# Fitting a nanobody to a Streptomyces MacB-like domain

How does a binder grip a surface where greasy and charged groups sit side by side? That was the problem posed by this site on a MacB-like periplasmic core domain-containing protein from Streptomyces. Its strands displayed leucines and a tryptophan among small polar residues, and its loops mixed prolines with aspartates. A partner had to cover the hydrocarbon while compensating any polar group it took out of water.

The target sequence was: MLAMAFSSTLVFMHTSEDHAGDRRRRAGIVADQVISAPDGLPSGTAARAGSVRGVAASVGLLRTGVLVPVGSGDGRWLRTASTQGVSGSGRDLAAVQDLDVRKGRLDALGPGRVAVDELLAKAAHARVGRRLALHLPDGTRLSTTVVAIYGRGLGIAELTLPRAALAGRVTSSFDSDVLVRDAEGADRKAVAAALGRSVSRSPTGTAKRRPRTRTGS

The starting nanobody was: DVQLVESGGGLVQPGGSLRLSCAASGDISSFDLVGWYRQAPGKQRELVATISSSGKALYADSVKGRFTISRDNAKNTVYLQMNSLRPEDTAVYYCNAQLFDAARGIRDYWGQGTLVTVSS

All the structures and binding effects I describe were predicted by computation, and none was measured. Numbering runs sequentially along each chain and follows no antibody scheme.

At the outset, the binder's CDR3 laid F100 against target T64, G65, T80 and P137, and I106 against target G65 and S82. Binder Q98 hydrogen-bonded to target T80, and binder D32 to target T171. The binder's E46, L47 and K56 met the target's W77, L78 and D138, respectively.

Each round made one substitution in the best design so far, which I will call the template.

## Round 1: A103V

Let us begin in CDR3, where binder A103, which had no lasting contact with the target, became valine. The variant was predicted to bind better and became the template. V103 rested against target D39, although binder K56 lost its contact with target D138. The extra methyl groups probably bridged a gap that alanine could not.

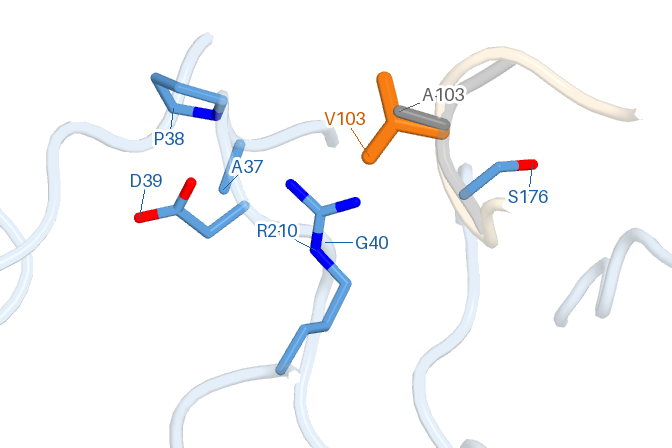
A103V near target D39, with the old binder laid onto the new pose, the old side chain gray, the new one orange and target residues blue. Only one of the repeated predictions is pictured each time, with dashes for its possible hydrogen bonds; the text goes by what most predictions agree on, which may be fewer bonds.

## Round 2: S54A

In CDR2, binder S54 only grazed target D138, and a change to alanine removed its hydroxyl. Predicted binding was about the same, so the template stayed. Alanine grazed D138 too, while elsewhere a salt bridge between binder D61 and target R76 disappeared. The hydroxyl seemed to contribute little in this template.

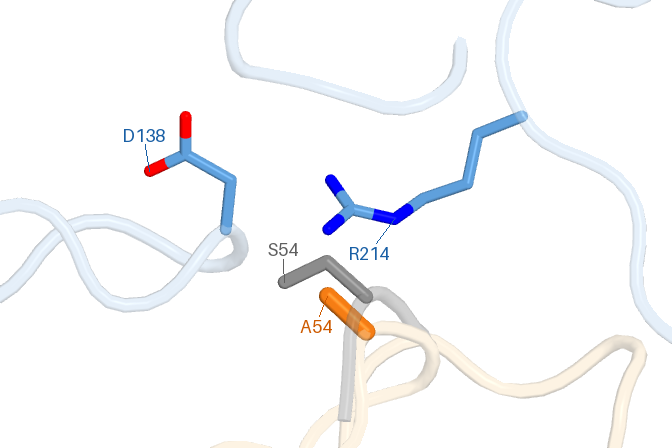
S54A with target D138 and R214.

## Round 3: S54G

What about removing that side chain altogether? Glycine replaced binder S54 at the edge of target D138. The model found binding about as likely as before, and serine was retained. G54 had no persistent target contact, suggesting that the light touch had been dispensable.

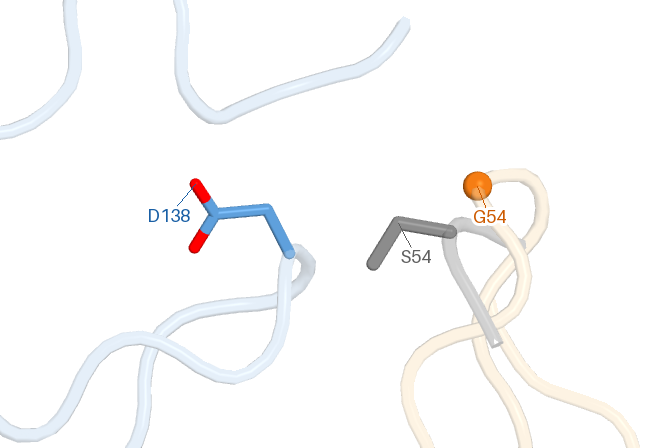
S54G beside target D138.

## Round 4: L58E

Binder L58, also in CDR2, lay against target H135 and was changed to glutamate. This design was predicted to bind worse and was set aside. Yet E58 touched target L67, L78 and H135, hydrogen-bonded to that histidine and formed a salt bridge with target R141. Those contacts alone did not explain the result. Perhaps stripping water from a carboxylate beside leucines cost more than the new bonds repaid.

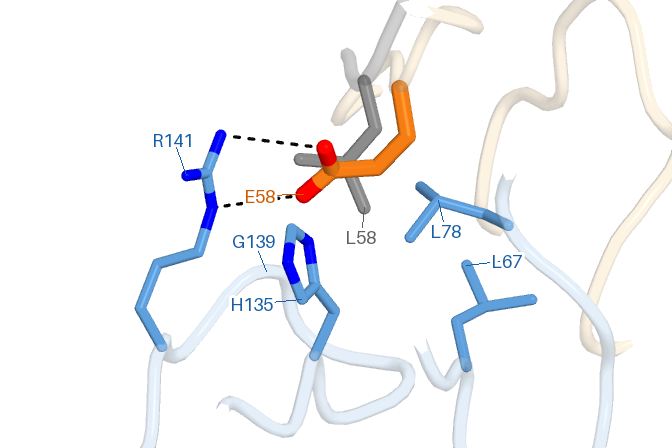
L58E among target L67, L78, H135 and R141.

## Round 5: V103D

Back in CDR3, aspartate replaced binder V103, which rested on target D39. By the model, the variant was less likely to bind, so valine stayed. D103 made no stable contact, and the pose shifted. Binder I106 traded target G65 for A81, binder K56 regained target D138, and binder D61 lost its salt bridge to target R76. Aspartate was plausibly repelled by target D39, whereas valine could approach it and alanine had fallen short.

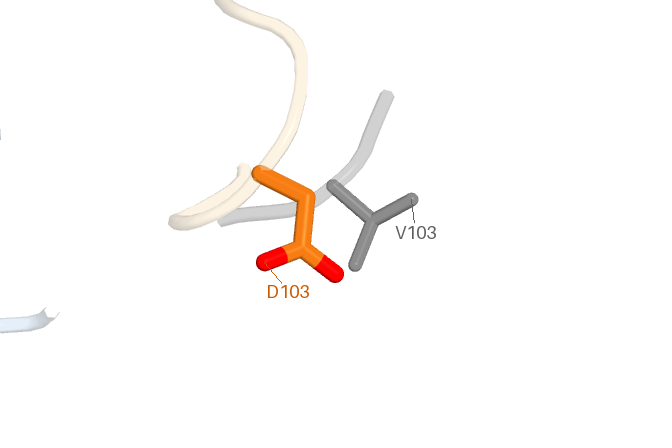
V103D with the old binder laid onto the new pose and no target residue near enough to draw.

## Round 6: I106F

Binder I106 in CDR3 sat over target G65, T80 and S82, and here it became phenylalanine. The design was predicted to bind far worse and was dropped. The model could not place this binder reliably, so I have no new contacts to describe. One possibility is that the rigid ring could not fit where isoleucine had nestled against the strands.

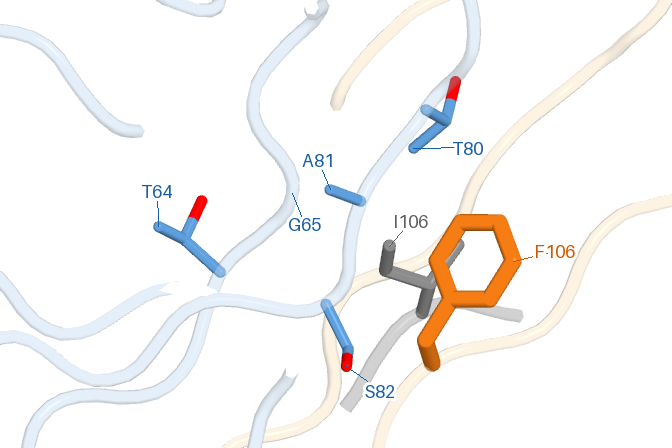
I106F with target G65, T80, S82 and their neighbours.

## Round 7: F100H

Histidine next replaced binder F100, the CDR3 ring covering target T64, G65, T80 and P137. Predicted binding hardly changed, and the template kept phenylalanine. H100 lost T80 but still touched the others, adding hydrogen bonds to target T64 and the backbone of G65. These polar interactions may have offset the smaller hydrophobic surface.

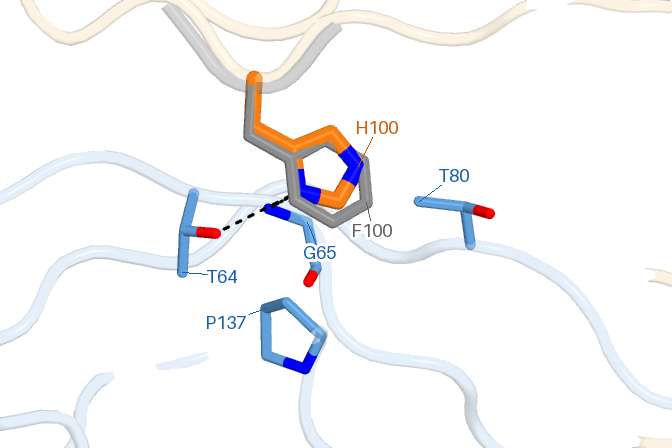
F100H with target T64, G65, T80 and P137.

## Round 8: T50Y

Binder T50 in CDR2 just brushed target L67 and was exchanged for the much larger tyrosine. The model rated the result less likely to bind, and it was not kept. Y50 made fuller contact with L67, while binder K56 reached target D138 and binder L58 reached target L78. However, the salt bridge from binder D61 to target R76 was lost. Accommodating the ring may have disturbed the surrounding fit.

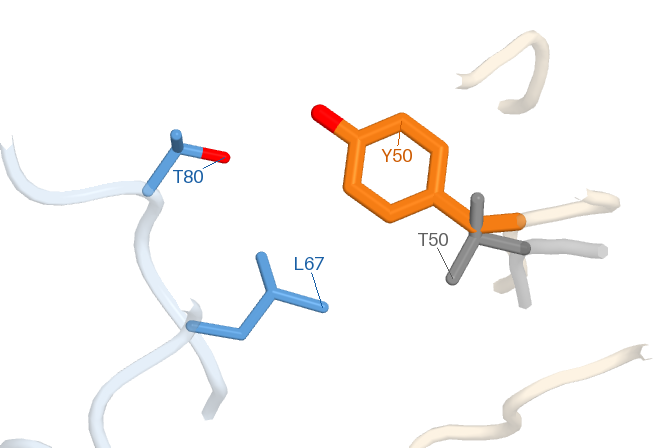
T50Y near target L67 and T80.

## Round 9: S54H

Binder S54, with its glancing contact on target D138, now became histidine. Binding was predicted to be much the same, leaving the template unchanged. H54 leaned on D138, but binder V103 lost target D39 and binder D61 lost its salt bridge to target R76. Taken with alanine and glycine, this suggested a position tolerant of quite different sizes.

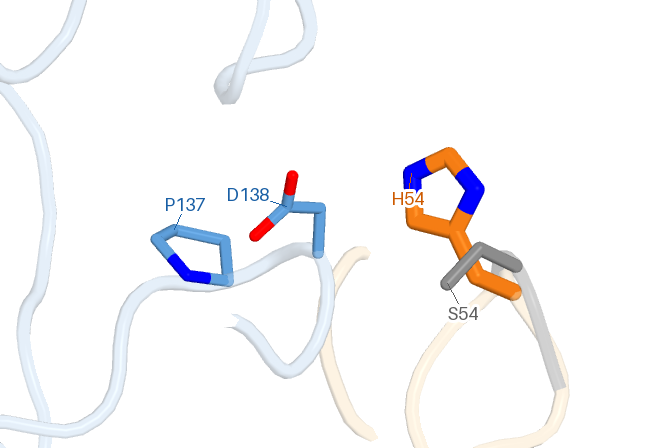
S54H beside target P137 and D138.

## Round 10: L33V

Now to CDR1, where binder L33 lay against target L67 and was shortened to valine. By the model, this variant was far less likely to bind, and it was discarded. V33 lost L67 and only skimmed target P137. Binder S52 gained a hydrogen bond to the backbone of target D138, but that apparently could not replace the contact between the leucines.

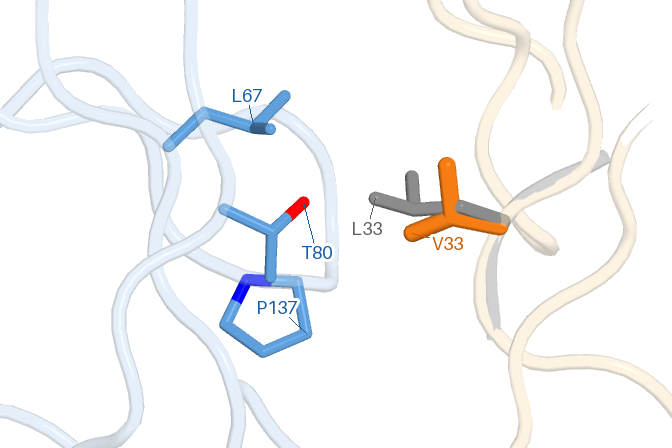
L33V with target L67, T80 and P137.

## Round 11: L33I

And with the same atoms as leucine, differently arranged? Isoleucine replaced binder L33 opposite target L67. It was predicted to bind worse, though by less than valine, and leucine remained. I33 settled against target P137 instead of L67. Both replacements branch close to the backbone, so leucine's more distant branch probably supplied the reach to L67.

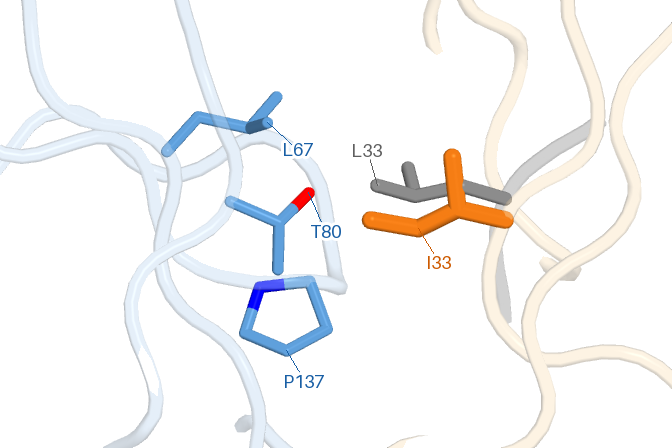
L33I with target L67, T80 and P137.

## Round 12: T50S

Binder T50, in light contact with target L67, gave up a methyl group to become serine. The prediction was for worse binding, so threonine was kept. S50 still brushed L67, and binder L58 gained target L78, so the contacts offered no clear explanation. With tyrosine also disfavored, threonine's intermediate size may have suited the space.

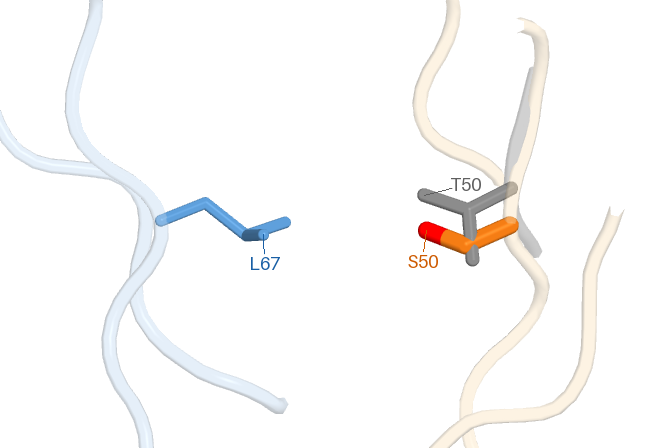
T50S beside target L67.

## Round 13: D101E

Binder D101 in CDR3, which grazed target R63, was lengthened to glutamate. The model judged this design more likely to bind, and it became the template, carrying V103 with it. E101 still only grazed R63, while binder L58 gained contact with target L78. The longer acid might have sat more comfortably near the arginine's positive charge, but the contacts did not establish a cause.

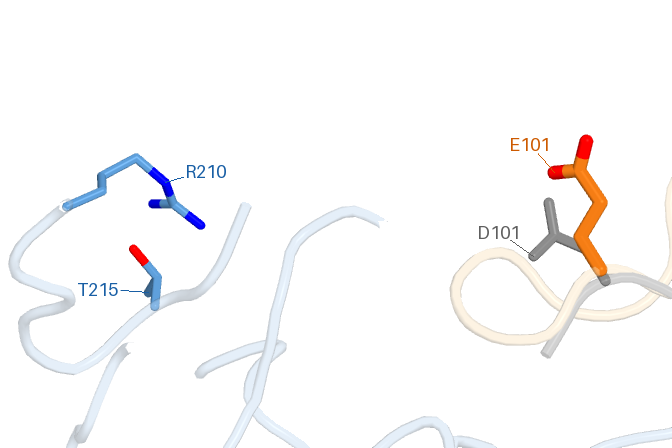
D101E with target R210 and T215.

## Round 14: R104K

Nearby in CDR3, lysine replaced binder R104, which had no consistent partner on the target. Predicted binding was essentially unchanged, and arginine stayed. K104 found no partner either, so exchanging one positive side chain for another probably altered little at the interface.

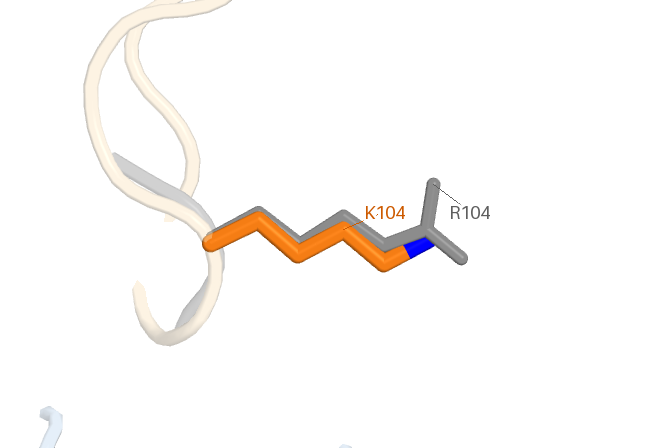
R104K, with no target residue close enough to show.

## Round 15: S52T

Binder S52 in CDR2 lightly touched target P137 and D138, and threonine gave it an extra methyl group. This variant was predicted to bind better and became the template. T52 fitted against target D138 and G139. In the framework, binder L47 gained target W77, and binder D61 lay against target R76 with a hydrogen bond between their backbones. The methyl probably filled a small gap and may have helped seat the wider interface.

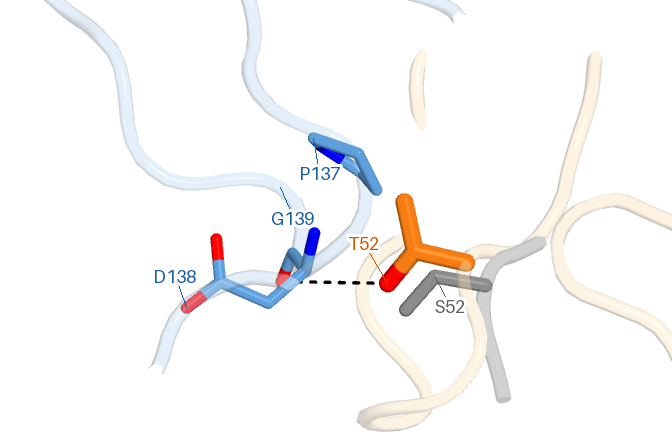
S52T beside target P137, D138 and G139.

## A103V, D101E and S52T together

That template was the best design overall. With these three substitutions, it was predicted to bind far better than the starting nanobody, and its interface was modelled with confidence.

Its sequence was: DVQLVESGGGLVQPGGSLRLSCAASGDISSFDLVGWYRQAPGKQRELVATITSSGKALYADSVKGRFTISRDNAKNTVYLQMNSLRPEDTAVYYCNAQLFEAVRGIRDYWGQGTLVTVSS

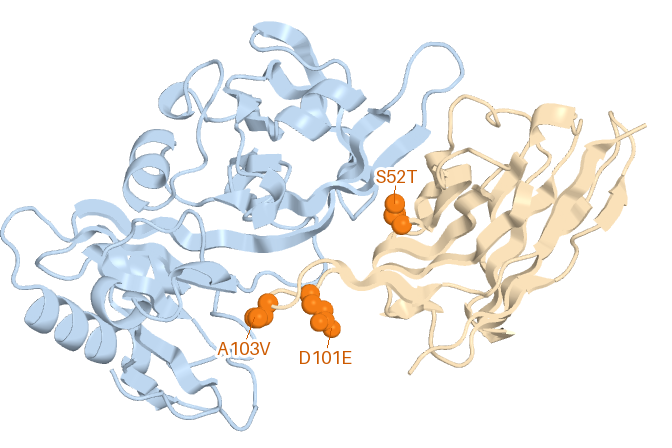
The whole final complex, with the target pale blue, the binder pale orange and the side chains that differ from the start as orange spheres.

So what did this target want from a binder? The predictions favored hydrophobic side chains of particular shapes over its strands: binder L33 on target L67, binder I106 on target G65 and S82, and binder L58 on target L78 and H135. Binder position 100 accepted either a phenylalanine or a histidine ring. Small branched residues were preferred elsewhere, with valine at binder position 103 beside target D39, threonine at 52 beside target D138 and G139, and threonine at 50.

Around these, the binder's framework met target R76, W77 and L78, while binder D32 and Q98 kept their hydrogen bonds to target T171 and T80. None of those binder positions was varied, so their preferences remained unknown. Binder positions 54 and 104 tolerated everything tried.

The predictions argued against acids at binder positions 58 and 103, aromatic bulk at 50 and 106, serine at 50, and branching near the backbone at 33. They favored modest extensions that preserved a side chain's chemistry where contact had been light or absent, as with threonine at 52, glutamate at 101 and valine at 103.